Student: The target is a phage tail assembly protein from Mycobacteroides, possibly just one domain of it.

Target sequence: MSNTFSLDDIRDAARRKFCPLKISLSDGSEVELRGFIRLDESERGIVKDSIEILKPLMESESADEIPEEDKALIAEALIDVIAAIAGKGGDQLVEELGTEFPVLLHVFETWMVESRLGEAEPSQTS

Starting minibinder: GMSKKEKIKEKIEKLKELAKNSKDSSKIQAKLDVLENIDIDEFNDMYILYLVYLYFFFVRLIFGGGDDKEILRKIMKILREIVKIIEDDDDQ

This is the structural model for those sequences.
Amino acid sequence: MSNTFSLDDIRDAARRKFCPLKISLSDGSEVELRGFIRLDESERGIVKDSIEILKPLMESESADEIPEEDKALIAEALIDVIAAIAGKGGDQLVEELGTEFPVLLHVFETWMVESRLGEAEPSQTS
Amino acid sequence: GMSKKEKIKEKIEKLKELAKNSKDSSKIQAKLDVLENIDIDEFNDMYILYLVYLYFFFVRLIFGGGDDKEILRKIMKILREIVKIIEDDDDQ
């Protein structure tokens, strides 16, 4: 098994028509990863800032191999996004997730798929 | 001229065709299906964020070794082209 970040897991979740993504922490509490549309302006700003950090790393000549310093930047940006979309409990969640790149990527991908499938669009008329 | 959405759709079709020749075709196709489900007009930032995720997913596949490196590099180049299309100021 290629670990836990395959889209097959996401397809299974889509079939079940579940609630938004919830992650159980080691103390038994739950943290909900909210859809992008539910984030406030400050949280959306964190996501946008993280995108701006990550985009130049796509354009670098390091595409064949990610330098360790770039891995740290990527991990920090993913952690910031995850904490922002979690809101309350986000700091505890990212502490438990650590900085393992495959784990962070899997949480992120799962969030993007689940939030699109389970989230209502916010009002744009205000 | 082609709209942004038409340009991006053409790029995704190229990605799918390239993926057919990869040993990881099934996984790559599944991730491209996720990309197609994201409404770029409503979720522009989320779409870009997923493109960035895909790029680094493919970087990791290259490090996992194997004979696919040239196919994966072509895929990564097209992902960068999609980001540039999205950010083009004069695209319509």
């Amino acid at each position: 098994m290629s670990n836990t970040f395959s889209l097959d897991d996401i397809r299974d979740a889509a079939r079940r028509k579940f609630c938004p993504l919830k992650i159980s922490l080691s103390d038994g509490s739950e943290v909900e990863l909210r859809g992008f549309i539910r984030l406030d302006e400050s949280e959306r700003g964190i996501v946008k800032d993280s995108i701006e950090i990550l985009k130049p790393l796509m354009e670098s000549e390091s595409a064949d191999e990610i330098p360790e310093e770039d891995k740290a930047l990527i991990a920090e940006a993913l952690i910031d996004v995850i904490a922002a979309i979690a809101g309350k409990g986000g700091d505890q969640l990212v502490e438990e997730l650590g900085t393992e790149f495959p784990v962070l990527l899997h949480v992120f991908e799962t969030w993007m798929v689940e939030s699109r499938l389970g989230e209502a669009e916010p009002s744009q008329t205000s | 001229g082609m709209s942004k959405k038409e340009k991006i759709k053409e790029k995704i079709e190229k990605l799918k065709e390239l993926a057919k020749n990869s040993k990881d075709s099934s996984k790559i196709q599944a991730k491209l299906d996720v990309l197609e489900n994201i409404d770029i007009d409503e979720f522009n930032d989320m779409y870009i964020l997923y493109l960035v995720y895909l790029y680094f997913f493919f970087v990791r596949l290259i490090f996992g070794g194997g004979d696919d490196k040239e196919i994966l590099r072509k895929i990564m180049k097209i992902l960068r082209e999609i980001v540039k299309i999205i950010e083009d100021d004069d695209d319509q």

What is the site like?

Tutor: It is mostly helical. Hydrophobic target residues such as F36, I51, M58, F108 and M112 lie among charged ones, including K48, K55, D64 and E109. Every structure and binding outcome here is a computed prediction, not a measurement.

Student: Binder L49, in helix 3, rests against target I51 and F108. Would L49Y help or hurt?

Tutor: Neither, really, by prediction. The tyrosine reaches target F36, L39, R44, V47, W111 and M112, but the binder shifts and its Y55 loses a hydrogen bond to the target backbone. Gains and losses probably cancel. The starting sequence remains the working design.

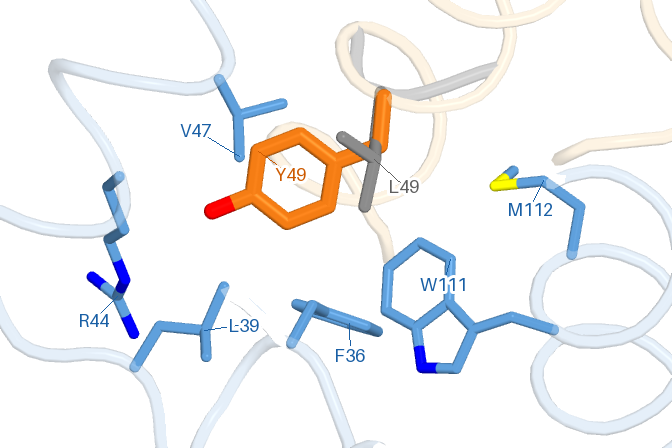
L49Y near target F36, W111 and M112, with the old binder overlaid on the new pose, the old side chain gray, the new orange and target residues blue. The close-ups each come from a single predicted structure, whose polar contacts are dashed; the text counts only contacts that most of the models share.

Student: Binder V52 contacts target L54 and M58. Any binding penalty from V52I?

Tutor: None; a bonus is predicted. Isoleucine keeps both partners and adds target I51, so its extra carbon probably fills spare hydrophobic space. V52I enters the working design.

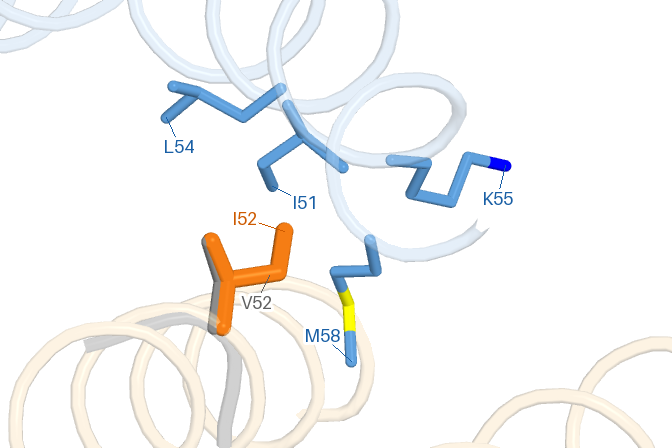
V52I with target I51, L54, K55 and M58.

Student: Binder K31 pairs with target E109, I48 touches target K55, and R80 lies on target M58. Is K31R/I48V/R80M deleterious?

Tutor: Yes, it is predicted to be, so it is dropped. R31 keeps the salt bridge, V48 trades K55 for target I51, and M80 touches target M58 and E59. Shortening residue 48 or losing a positive charge near E59 could be responsible.

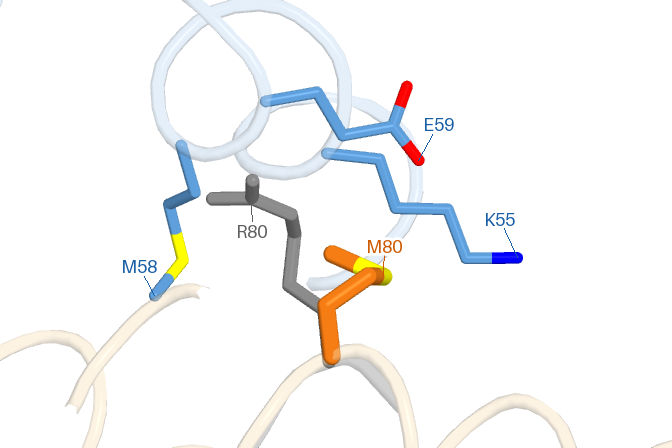
R80M near target K55, M58 and E59, with the old binder overlaid on the new pose.

Student: Binder D45 contacts target I51 and forms a salt bridge with K48. Binder Y55 hydrogen-bonds to the target's M58 backbone, and R60 touches target P102. Is binding preserved, improved or reduced after D45I/Y55L/R60E?

Tutor: Reduced, in the prediction. I45 meets target F36 and K48, L55 still touches M58, and E60 meets target F101. Isoleucine and leucine cannot supply the salt bridge or hydrogen bond, which may explain why this mutant is set aside.

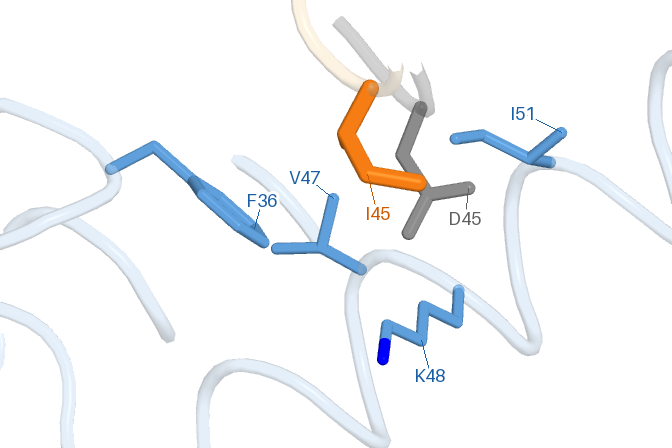
D45I with target F36, V47, K48 and I51.

Student: In binder helix 4, R73 pairs with target D64, and E87 with target K55, though E87 also sits near the target's acidic E52. Does R73Y/E87K at least match the working design?

Tutor: No, it is predicted to fall far short. Y73 touches target A63 and hydrogen-bonds to the D64 backbone, while K87 pairs with target E59 but faces the positive K55. The new contacts apparently cannot make up for the original charge pairs.

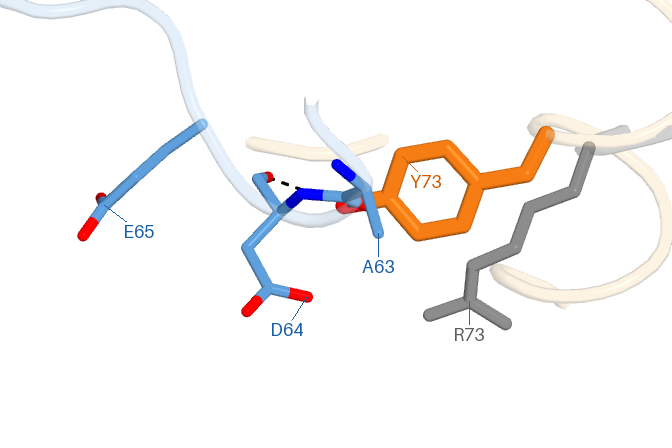
R73Y with target A63, D64 and E65.

Student: Binder M76 rests on target A63. Does M76I/E87L, again replacing the partner of target K55, loosen the hold?

Tutor: Yes, the predicted hold is much weaker. I76 hardly reaches A63, and L87 lies against K55 without balancing its charge. Both mutants lacking E87 fare badly, suggesting that its salt bridge matters, though neither isolates it.

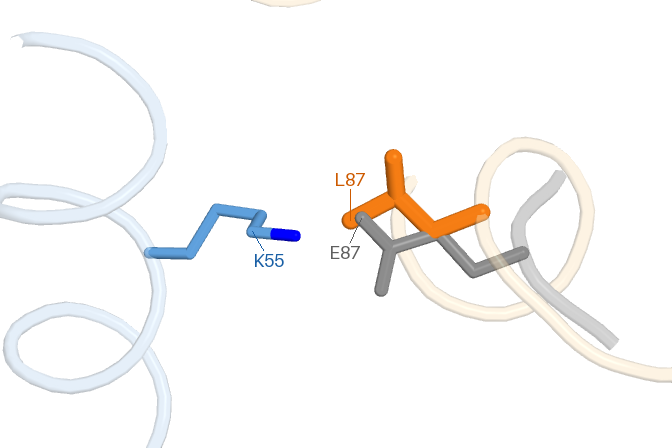
E87L with target K55.

Student: Would I48Y alone help or hurt, given that binder I48 leans on target K55?

Tutor: It is expected to hurt. Tyrosine keeps K55 and adds target I51, but binder E87 no longer nestles against K55, and binder K84 loses a salt bridge to target E59. The ring may disturb the neighboring charge pairs, so I48 stays.

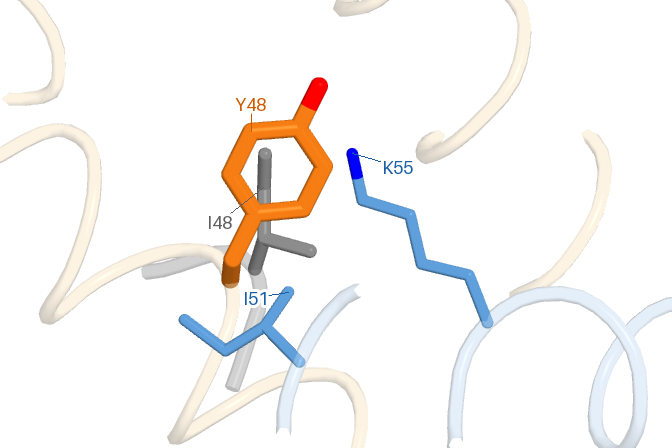
I48Y with target I51 and K55.

Student: Binder F43, in a loop, only grazes target F36 and L117. Any penalty from F43I?

Tutor: None is predicted, and no bonus either. Isoleucine settles against F36, but this peripheral position seems to contribute little. F43 stays.

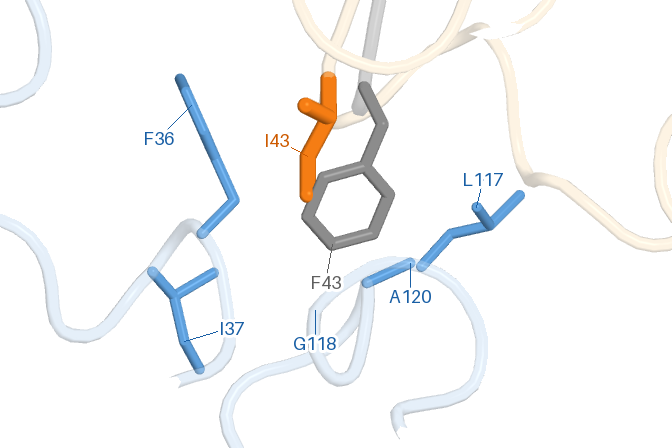
F43I with target F36, I37 and L117.

Student: Binder F56 sits among target L57, I66, I74 and F101. Binder R73 pairs with target D64, and M76 touches target A63. Is F56L/R73K/M76Y deleterious?

Tutor: Yes, severely so in the prediction. K73 and Y76 keep those partners, whereas L56 loses L57 and I66. An underfilled hydrophobic pocket is the likeliest cause, though the other substitutions may contribute.

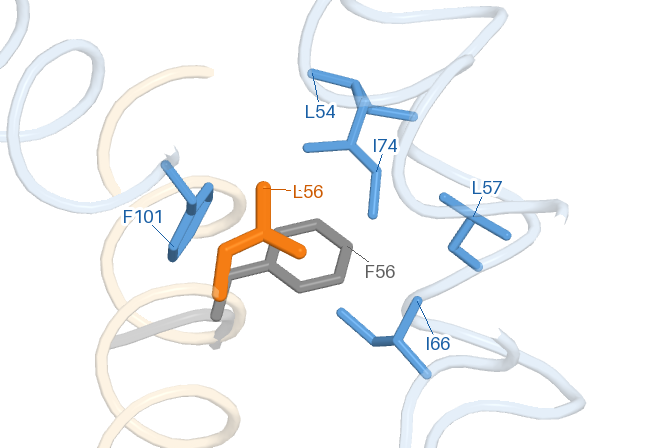
F56L with target L54, L57, I66, I74 and F101.

Student: Binder K31 forms a salt bridge with target E109. Binder Y53 hydrogen-bonds to it and touches target F108, and V59 touches target I66. Is binding preserved, improved or reduced after K31M/Y53V/V59W?

Tutor: Improved, by prediction, and all three join the working design. M31 lies against target E109 and M112, V53 keeps F108, and W59 covers target A63 and I66. Binder K27 takes over the salt bridge to E109. Added hydrophobic contact with that charge still paired may explain the gain, but no single substitution can be credited.

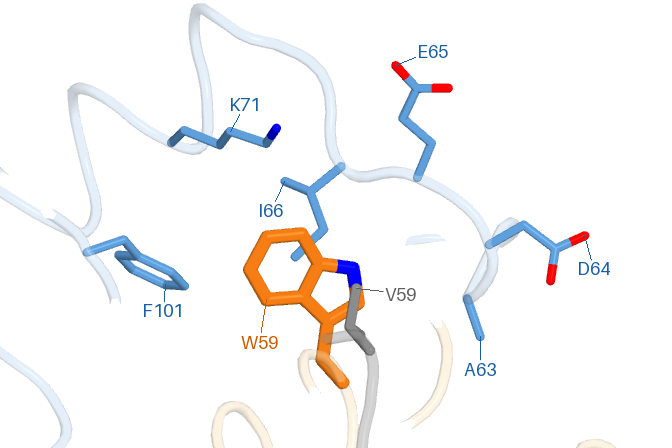
V59W with target A63, D64, E65 and I66.

Student: In binder helix 3, M46 contacts target F36, and L54 just brushes target M112. Does M46L/L54P clear the bar set by the working design?

Tutor: No, its predicted binding is far poorer. The binder adopts a different pose, with L46 still on F36 and P54 on target M58. Proline lacks the backbone NH that a helix needs, so it probably distorts the main binding helix.

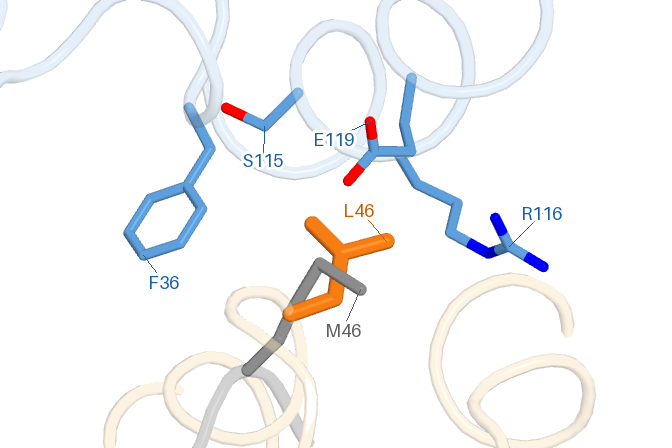
M46L near target F36, S115 and R116, with the old binder overlaid on the new pose.

Student: Binder V34, in helix 2, touches target M112 and R116, and M46 is still on target F36. Does V34A/M46L weaken the hold?

Tutor: No, the predicted hold is firmer, and both are carried forward. A34 keeps only M112, while L46 adds target W111 to F36. Leucine may fit these aromatics better, or alanine may relieve crowding. This also points to proline as the previous mutant's problem.

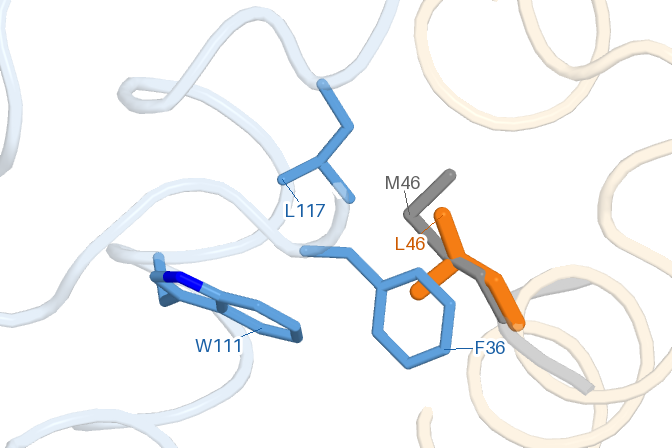
M46L with target F36, W111 and L117.

Student: Binder I38, in a loop, makes no consistent contact with the target. Would I38V help or hurt?

Tutor: Neither, the predictions say. Valine touches target L117, but a contact at the rim apparently adds little. I38 stays.

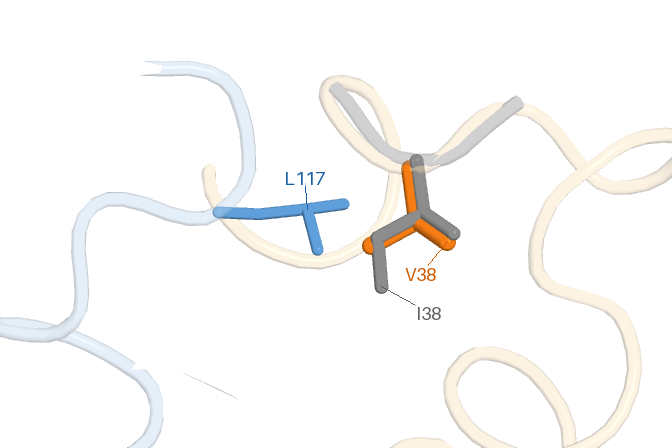
I38V with target L117.

Student: Binder W59 now rests on target I66. Any penalty from W59L?

Tutor: No penalty or bonus is predicted. Leucine contacts target A63 and I66, so the large ring seems unnecessary for covering this loop. The working design keeps W59.

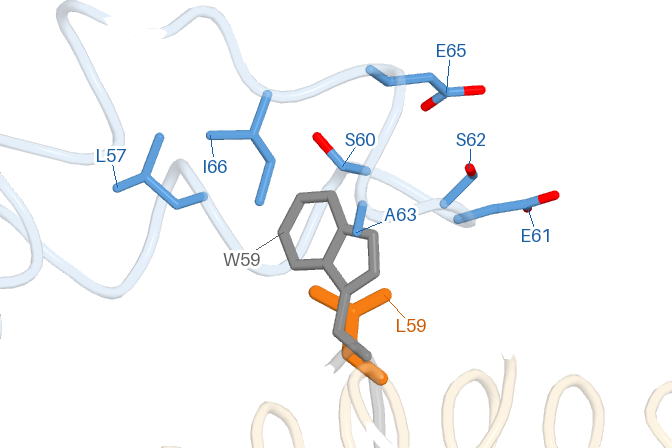
W59L with target L57, A63 and I66.

Student: Binder A34 sits against target M112. Is A34W deleterious?

Tutor: Yes, a large loss is predicted. Tryptophan touches target M112 and R116, but the binder takes a different pose. A gap that accepts valine or alanine probably has no room for it, so A34 stays.

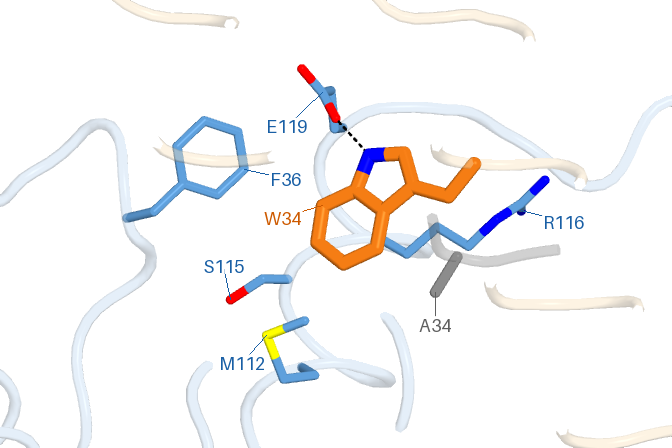
A34W with target F36, M112 and R116.

Student: Binder I48 contacts target K55, and W59 contacts target I66. Is binding preserved, improved or reduced after I48F/W59F?

Tutor: Greatly reduced, by prediction. The binder shifts, leaving F48 scarcely touching target F36 and F59 on target L105. Binder L49 leaves target I51, and E87 no longer lies against K55. Since position 59 tolerates leucine and tryptophan, while tyrosine at 48 is unfavorable, F48 is the likelier cause.

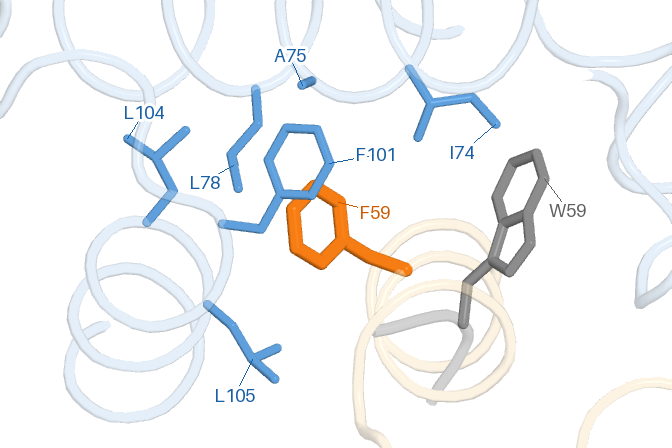
W59F near target I74, F101 and L105, with the old binder overlaid on the new pose.

Student: Which design is best overall?

Tutor: The one carrying K31M/V34A/M46L/V52I/Y53V/V59W. It is predicted to bind far better than the start, with a confidently modelled interface.

Final sequence: GMSKKEKIKEKIEKLKELAKNSKDSSKIQAMLDALENIDIDEFNDLYILYLIVLYFFFWRLIFGGGDDKEILRKIMKILREIVKIIEDDDDQ

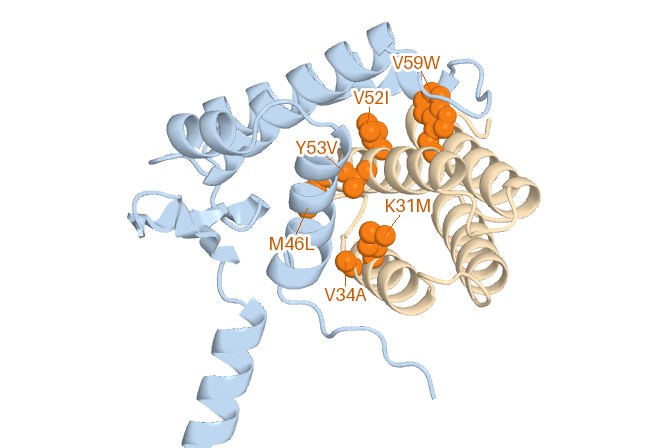
The final complex, with the target pale blue, the binder pale orange and side chains that differ from the start as orange spheres.

Student: What does this target want from a binder?

Tutor: The predictions favor an unbroken helix 3 with well-fitted hydrophobic side chains. Binder L46 and L49 cover target F36, I51, F108 and W111, I52 meets target I51 and L54, and the aromatic F56 sits among target L57, I74 and F101. Position 59 accepts leucine or tryptophan against target I66. From helix 2, M31 and a small residue at 34 cover target M112.

Around that core, they favor keeping complementary charges: binder K27 with target E109, D45 with target K48, R73 with target D64, and E87 with target K55. Binder Y55 adds a hydrogen bond to the target's M58 backbone. Evidence for these polar contacts comes mostly from combined substitutions, so their individual worth is uncertain.

They disfavor proline in helix 3, aromatic rings at 48, tryptophan at 34 and, probably, a smaller residue at 56. The substitutions at loop positions 38 and 43 offer no predicted gain.